Scientist: The target is the bacterial protein ADP-ribosylation/crystallin J1: MRHDSATTLLYRPVNQAELDLIAASGWLEFPPRLPEQPFFYPVLNEQYAAQIARDWNVPYYGVGYVLRFAVDADYADTFPVQNVGNREHNELWVPAEELAEFNRHIVGQIEVISIFNAE

The starting design is an antibody Fv: VH: QVQLVQSGAEVKKPGASVKVSCKASGYTFTDFIMNWVRQAPGQGLEWMGDIVPDNGITQYDKKFQGRVTMTRDTSISTAYMELSRLRSDDTAVYYCARVLSNDGPIGGMDVWGQGTTVTVSS VL: DIQMTQSPSFLSASVGDRVTITCRASQGDGIGLAWYQQKPEKAPKRLIYAVSYLASGVPSRFSGSGSGTEFTLTISSLQPEDFATYYCQQYDKASWTFGQGTKLEIK

Co-folded model of the target and the binder:
């Protein structure tokens, strides 16, 4: 049985608008980037995604979601890992024009694993 | 071609209010958070607060809480900042600046308005 | 709130010099940090975002580095048009605070 040994787990913090689009895809795809967004930024660490959802998305949107998804490991390795803070703040920088192909390498469904609310 | 154009200079007496406008063009107004930053003469930059144009949610720096109101009109792609109970130390240039909202804290303030001078004098 | 302390407050240097400006955050993880250049009577212009990423159209002599709470803007070979005041800004956590600025004058 093929299991996670051929995949990499990635995470993405999202607001309600992005979550709704992902749900409309049947939990299979991330939506296209805006014209001003040259990259899609999935992150490698759940705690990093949670930090953004809690500290960025909640103040601006009232709610923040952390998504988890699996991608073919060899495919994920083709993108540069960028560190944008301390040692756990790693993300992939996926060019916007490659996002459609990126979505085809997602294995299984995109899952909501955490929800943060304004309190 | 992206542009933020602010309203003209204002002269006010202490105790009055001022409302500065910031009209956006060349991009989708609701995709960016609109920030307000001021700069007193000879001083540094001071973040005042911001507004999400799509839903109207605001956050304000504690220094301005209770005196500042940020609003927007999405039909004309315009943000507003109103500062009440003005004091002489509110004399400053007031800037609007946009931040891309849906990728977290990556980009910073990529486009700024030209600034609006507000002078508060007795 | 995160306080940002820049040093030096004032710097005088010659064309061709390597210039370093530092910024210290009172706390934070160093996820969101930008550098801005402001010339007299002009709005600030973004130079660097996400600590080390060069904004579009900014000359490659500008670079940013750092992590945690310590950050540096470097101009590798100072040019006459680099006379300006430089600000760091954190956006790890609201409020989005700026450093007090560094005024760079060309000798």
């Amino acid at each position: 049985m093929r299991h996670d040994s051929a995949t990499t787990l990635l995470y993405r913090p999202v607001n309600q608008a992005e979550l709704d689009l992902i749900a409309a895809s049947g939990w299979l795809e991330f939506p296209p980037r805006l014209p001003e967004q040259p990259f899609f930024y999935p992150v490698l660490n759940e705690q990093y995604a949670a930090q953004i959802a809690r500290d960025w998305n909640v103040p601006y949107y009232g709610v923040g979601y952390v998504l988890r998804f699996a991608v073919d490991a060899d495919y994920a390795d083709t993108f540069p890992v960028q560190n944008v803070g301390n040692r756990e703040h790693n993300e992939l920088w996926v060019p916007a024009e490659e996002l459609a192909e990126f979505n085809r390498h997602i294995v299984g469904q995109i899952e909501v694993i955490s929800i943060f609310n304004a309190e | 071609q992206v542009q933020l154009v602010q309203s003209g200079a204002e002269v006010k007496k202490p105790g009055a209010s001022v409302k500065v406008s910031c009209k956006a063009s060349g991009y989708t107004f609701t995709d960016f958070i609109m920030n307000w930053v001021r700069q007193a003469p000879g001083q540094g930059l001071e973040w005042m607060g911001d507004i999400v144009p799509d839903n109207g949610i605001t956050q304000y720096d504690k220094k301005f809480q209770g005196r500042v109101t940020m609003t927007r009109d999405t039909s004309i792609s315009t943000a507003y900042m109103e500062l009440s109970r003005l004091r002489s130390d509110d004399t400053a240039v007031y800037y609007c600046a946009r931040v891309l909202s849906n990728d977290g804290p990556i980009g910073g303030m990529d486009v700024w308005g030209q600034g609006t001078t507000v002078t508060v004098s007795s | 709130d995160i306080q940002m302390t820049q040093s030096p407050s004032f710097l005088s240097a010659s064309v061709g010099d390597r210039v370093t400006i530092t910024c210290r955050a009172s706390q934070g993880d160093g996820i969101g940090l930008a550098w801005y250049q402001q010339k007299p009577e002009k709005a600030p212009k973004r130079l660097i975002y996400a600590v080390s990423y060069l904004a579009s159209g900014v000359p490659s002599r500008f670079s940013g580095s750092g992590s945690g709470t310590e950050f540096t803007l470097t101009i590798s070979s100072l040019q006459p048009e680099d006379f300006a005041t430089y600000y760091c800004q954190q956006y790890d956590k609201a409020s989005w605070t700026f450093g007090q600025g560094t005024k760079l004058e060309i000798k």

How does it sit?

Colleague: The structures and binding effects all come from structure prediction, so they are plausible guesses rather than measurements. Numbering is sequential along each chain; binder residues carry VH or VL, and unprefixed ones are the target's.

From CDR-H3, VH D103 forms salt bridges with R12 and R33, VH V99 and VH P105 lie against W56, and VH I106 meets Y41. CDR-H2 gathers around Y60, while VL I31 touches Y48, Q51 and H89.

Scientist: What does the first round, VL Y53→I in CDR-L2, do?

Colleague: Computed binding is about the same, so the starting design stays. Tyrosine hydrogen-bonds to Q82 and rests against Q82 and W93. Isoleucine keeps only W93, suggesting that the Q82 contact adds little.

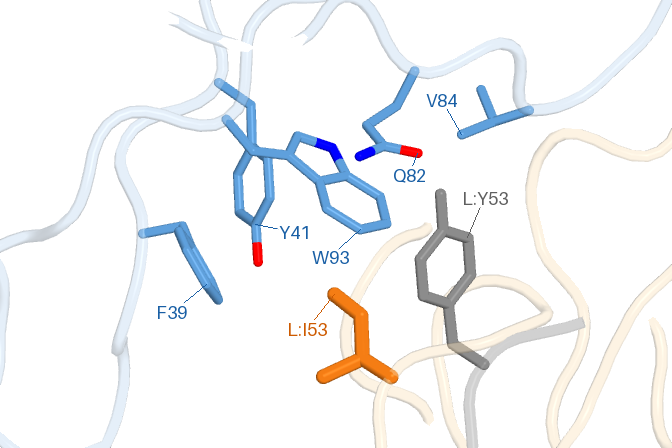
VL Y53→I near Q82 and W93, with the old side chain gray, the new one orange and target residues blue. Throughout, dashed lines are the polar contacts of just the one model drawn; the text goes by what most predictions agree on, which may be fewer bonds.

Scientist: And VH G107→H, in CDR-H3?

Colleague: Computed binding goes up, making this the best design so far. Glycine has no lasting target contact, whereas histidine settles against Y41. Its ring probably fills unused space beside that aromatic side chain.

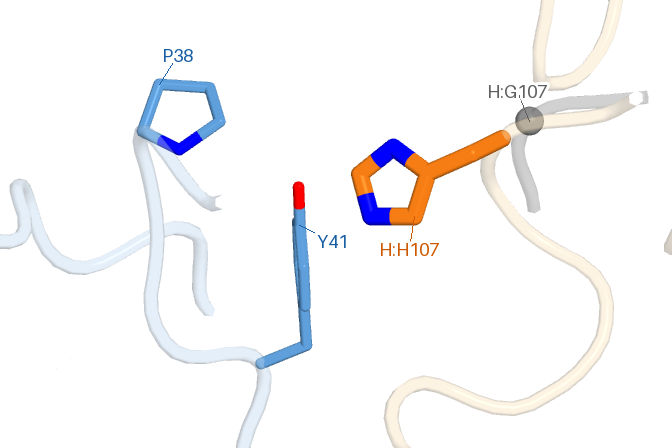
VH G107→H with target P38 and Y41.

Scientist: What about its neighbour, VH I106→R?

Colleague: That is expected to enhance affinity, and it is kept. Arginine preserves isoleucine's contact with Y41 and adds a salt bridge to E91. A long hydrocarbon stem with a positive tip seems suited to an aromatic ring beside an acid.

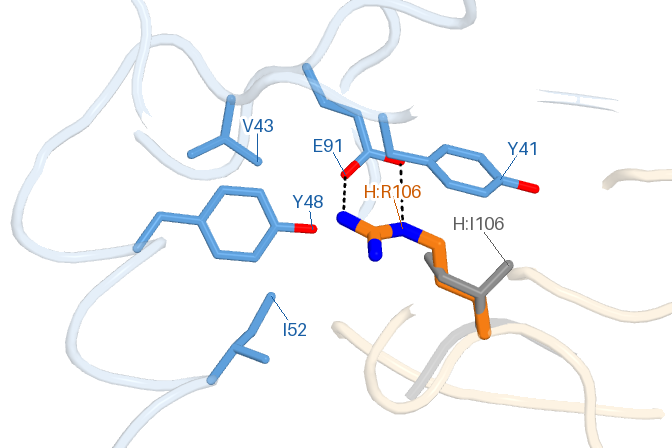
VH I106→R with target Y41, Y48 and E91.

Scientist: How does VH S101→A, in the same loop, fare?

Colleague: Predicted binding holds level, so serine stays. Alanine keeps the backbone hydrogen bond to W56 but lacks the hydroxyl that bonds to Y61. That hydroxyl appears dispensable.

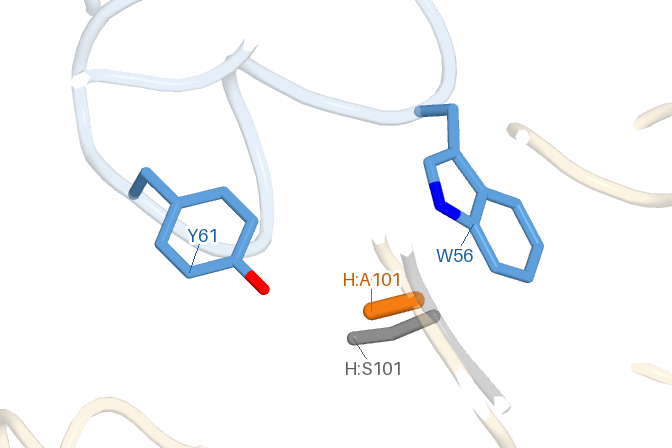
VH S101→A with target W56 and Y61.

Scientist: And VH Y27→N, in CDR-H1?

Colleague: No real change is predicted, and it is set aside. Tyrosine only grazes E36, and asparagine makes no stable contact, as fits a peripheral position. Elsewhere, VH I57 picks up Y61 without evident benefit.

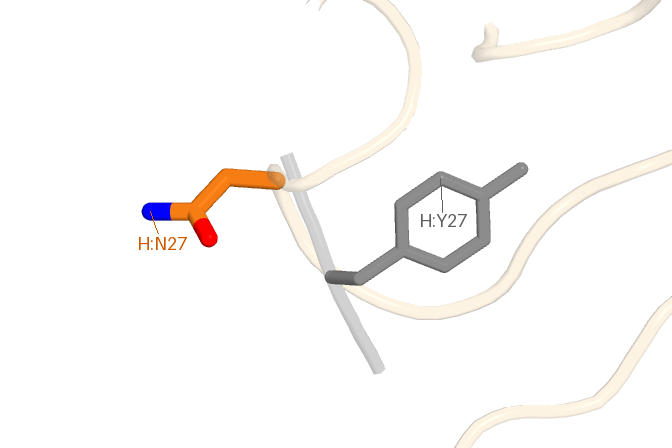
VH Y27→N, with the old binder overlaid on the new pose and no target residue near enough to draw.

Scientist: What happens with VH S101→L + VH G104→I + VL G32→N?

Colleague: A large predicted loss, so none is kept. Leucine lies against Y60 and Y61, with its backbone bond moving from W56 to Y61. Isoleucine presses on Y41 and I52, where glycine merely brushed I52 and W56. The CDR-L1 position stays out of steady contact.

Meanwhile VH N102 loses its hydrogen bonds to R12 and Q37, and VH R98 its salt bridge to E36. The added bulk may displace CDR-H3, though no single mutation can be blamed.

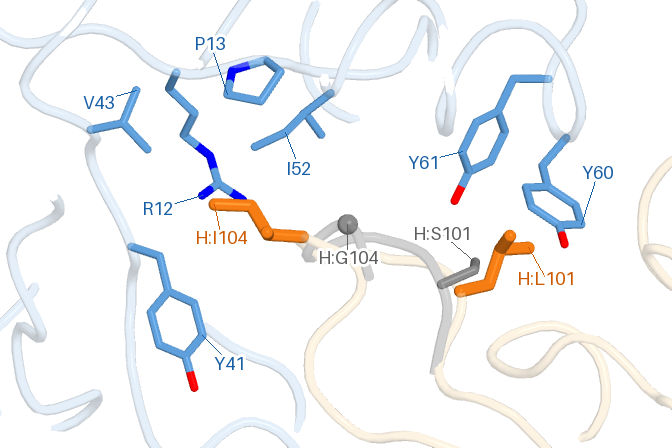
VH S101→L + VH G104→I with target Y41, I52, Y60 and Y61.

Scientist: And VH S101→A + VH N102→M + VL S95→T?

Colleague: A predicted gain, and all three join the best design so far. Methionine trades asparagine's hydrogen bonds to R12 and Q37 for packing along E18 and Q37. Alanine retains the W56 backbone bond, and the CDR-L3 position has no steady contact either way. Elsewhere, VH I33 gains W56 and VH P105 loses I52.

Since alanine alone was neutral, methionine's flexible, nonpolar chain is a plausible contributor, but this round doesn't isolate it.

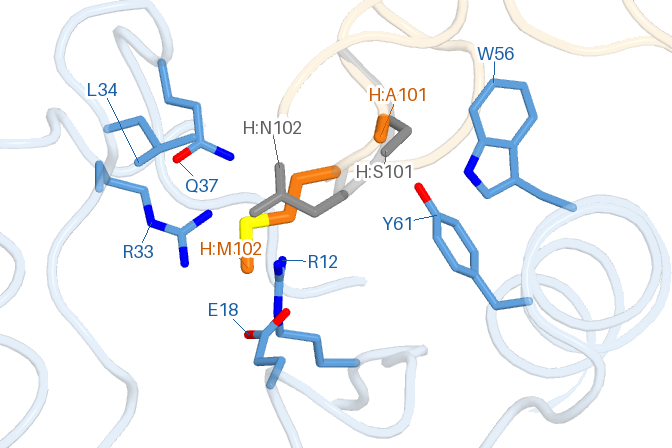
VH N102→M + VH S101→A with target R12, E18, Q37, W56 and Y61.

Scientist: What of VH D103→E + VL G28→T + VL I31→F?

Colleague: Computed binding hardly moves, and they are left out. Glutamate keeps both arginine salt bridges and the Q37 hydrogen bond, so charge may matter more than length. In CDR-L1, threonine preserves a backbone bond to N86, while phenylalanine exchanges H89 for Q51 and I52.

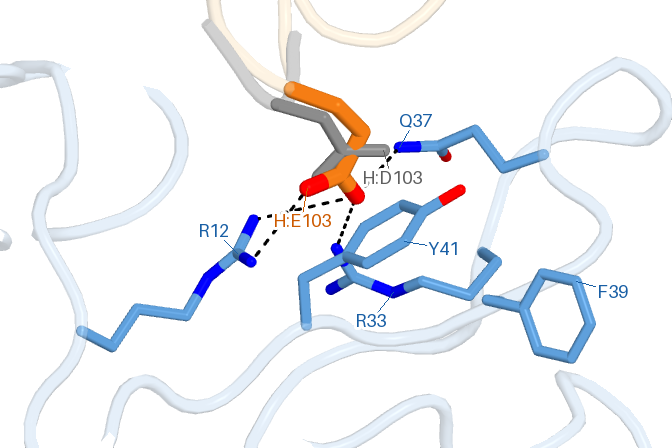
VH D103→E with target R12, R33, Q37 and Y41.

Scientist: And VH M102→N + VH R106→I + VL I31→L?

Colleague: The prediction is about even, so nothing is carried forward. Asparagine only skims its neighbours, and isoleucine holds Y41 but forfeits the E91 salt bridge. Leucine adds Y48 and Q51 to the H89 contact. That might offset the two reversions, but the contacts don't settle it.

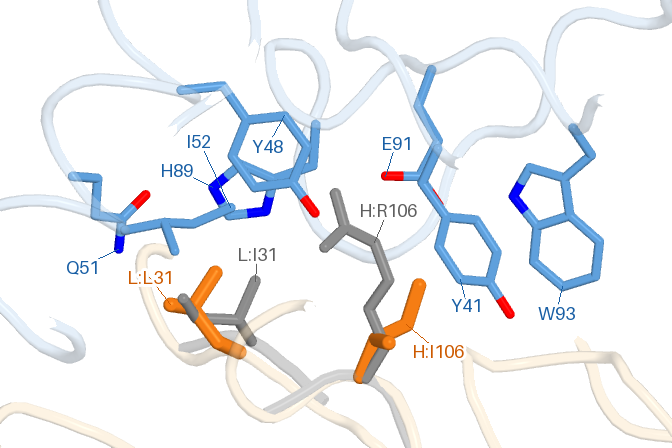
VH R106→I + VL I31→L with target Y41, Y48, Q51, H89 and E91.

Scientist: What does VL Y53→R do?

Colleague: Expected affinity is essentially unchanged, and tyrosine stays. Both side chains lie against F39 and W93, and arginine finds no salt bridge. Together with isoleucine earlier, this suggests that quite different side chains can cover W93.

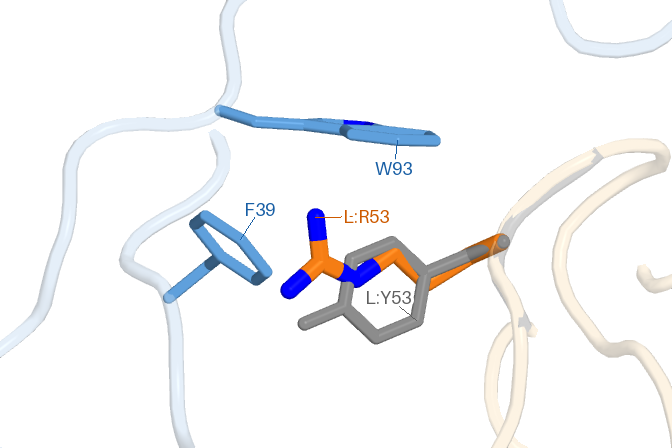
VL Y53→R with target F39 and W93.

Scientist: And VH P105→L, in CDR-H3?

Colleague: It is neutral in the prediction, so proline remains. Leucine keeps W56 and adds I52, but VH V99 leaves W56 and VH D103 loses its bridge to R33. Extra hydrophobic contact may be cancelled by disturbing the loop.

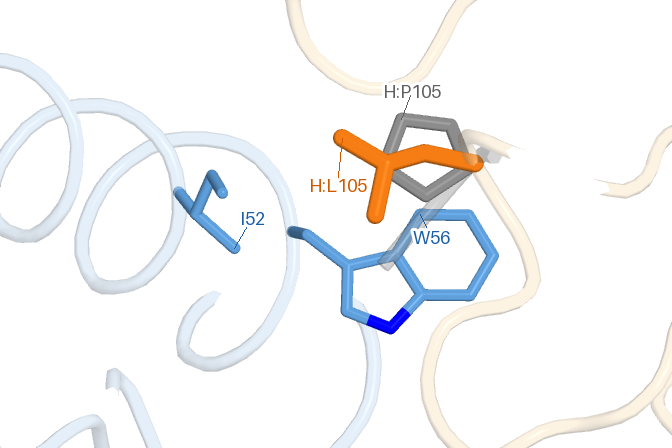
VH P105→L with target I52 and W56.

Scientist: How about VH Y27→R + VH F32→Y + VH L100→G?

Colleague: Computed binding goes down, and the set is dropped. In CDR-H1, arginine finds no steady partner, while tyrosine hydrogen-bonds to E36, which phenylalanine simply leaned on. Glycine gives up leucine's packing against Q37. Losing that side chain and loosening CDR-H3 could explain the result, though the mutations aren't separated.

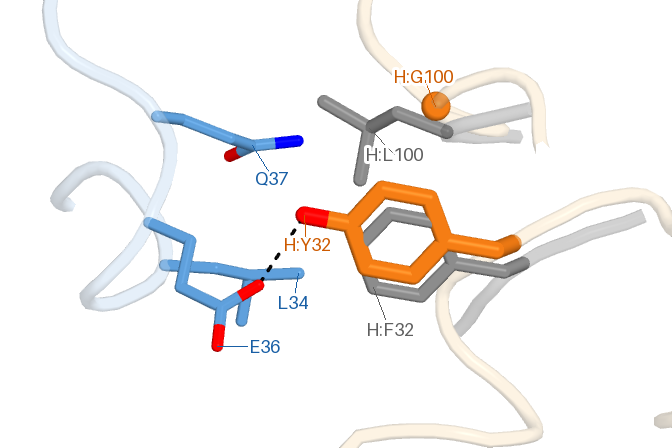
VH L100→G + VH F32→Y with target L34, E36 and Q37.

Scientist: And VH D103→G + VH R106→S + VL Y53→F?

Colleague: Together they are expected to reduce affinity, so they aren't adopted. Glycine and serine remove the salt bridges to R12, R33 and E91, along with both positions' Y41 packing. Phenylalanine keeps W93 and swaps F39 for Q82. Stripping the charged side chains from CDR-H3 is the likeliest cause, with each one's share unknown.

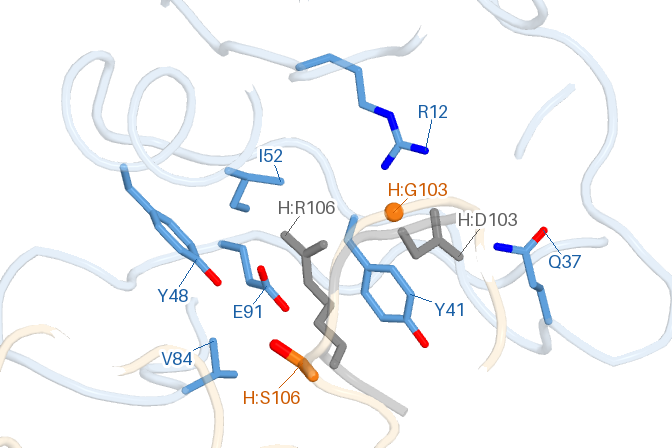
VH D103→G + VH R106→S with target R12, Q37, Y41 and E91.

Scientist: What comes of VH M102→Y + VH G104→F + VL I31→W?

Colleague: Computed binding goes down sharply, and the best design so far stands. Tyrosine meets L34 instead of E18 and Q37, phenylalanine presses against I52 and W56, and tryptophan adds Q51, I52 and D55 to H89. But VH V99 and VH A101 lose their hold on W56, and VH H107 exchanges Y41 packing for a hydrogen bond. Three large rings probably crowd the existing fit.

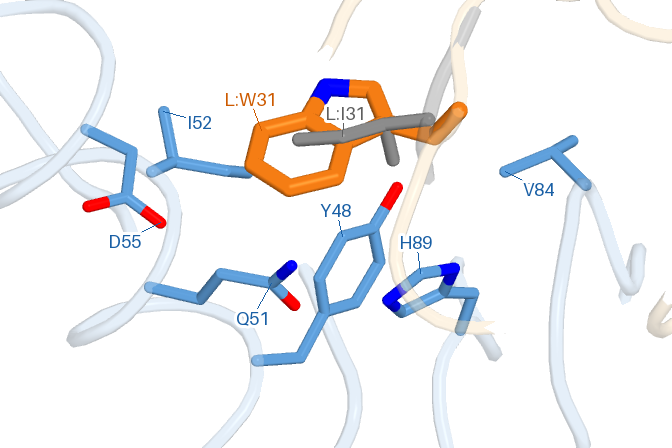
VL I31→W with target Q51, I52, D55 and H89.

Scientist: And VL A50→Y, in CDR-L2?

Colleague: That brings a predicted loss, so alanine stays. Alanine touches only W93; tyrosine also reaches Y41, V84 and E91, and hydrogen-bonds to Y48 and E91. However, VH R106 loses its packing against E91. The ring may intrude on arginine's space, although the added contacts alone wouldn't suggest a loss.

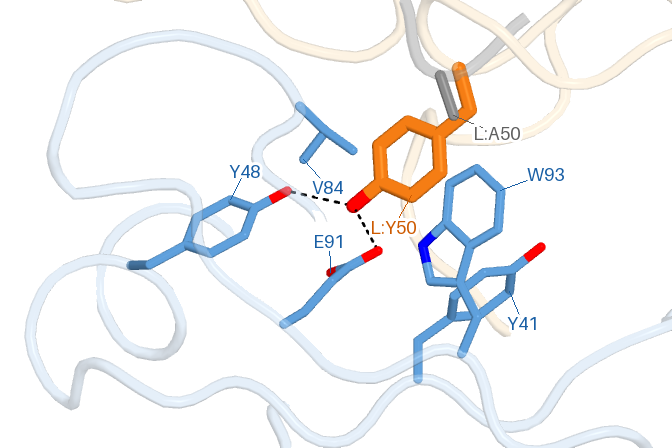
VL A50→Y with target Y41, Y48, V84, E91 and W93.

Scientist: Which design comes out best overall?

Colleague: The one carrying VH S101→A + VH N102→M + VH I106→R + VH G107→H + VL S95→T, a large predicted gain over the start, with a confidently modelled interface: VH: QVQLVQSGAEVKKPGASVKVSCKASGYTFTDFIMNWVRQAPGQGLEWMGDIVPDNGITQYDKKFQGRVTMTRDTSISTAYMELSRLRSDDTAVYYCARVLAMDGPRHGMDVWGQGTTVTVSS VL: DIQMTQSPSFLSASVGDRVTITCRASQGDGIGLAWYQQKPEKAPKRLIYAVSYLASGVPSRFSGSGSGTEFTLTISSLQPEDFATYYCQQYDKATWTFGQGTKLEIK

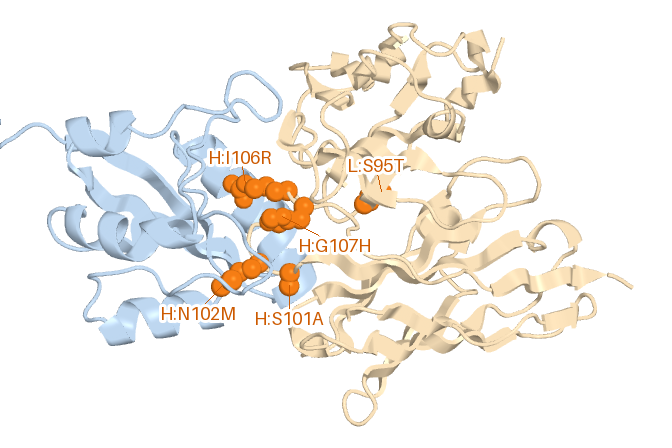
The final complex, with the target pale blue, the binder pale orange and side chains that differ from the start as orange spheres.

Scientist: So what does this target want from a binder?

Colleague: The predictions favor a CDR-H3 that matches the charges around Y41: an acid at VH 103 facing R12 and R33, arginine at VH 106 reaching E91, and histidine at VH 107 against the ring. The latter two have single-mutation support, although one combination does without the arginine at no net predicted cost.

They also favor nonpolar packing on Q37 from VH L100 and VH M102, on evidence from combined mutations. W56 and Y60 stay covered by residues including VH I33, VH V99 and VL Y91, with VH D50 hydrogen-bonding to Y60. VL 53 tolerates varied side chains, and VH 101 takes serine or alanine.

The predictions argue against removing both CDR-H3 charges at VH 103 and VH 106, and against enlarging VL A50 to tyrosine. VH G104 is probably best left small, since both large predicted losses include a bulky replacement there. Extra contacts seem to help little when they displace those already in place.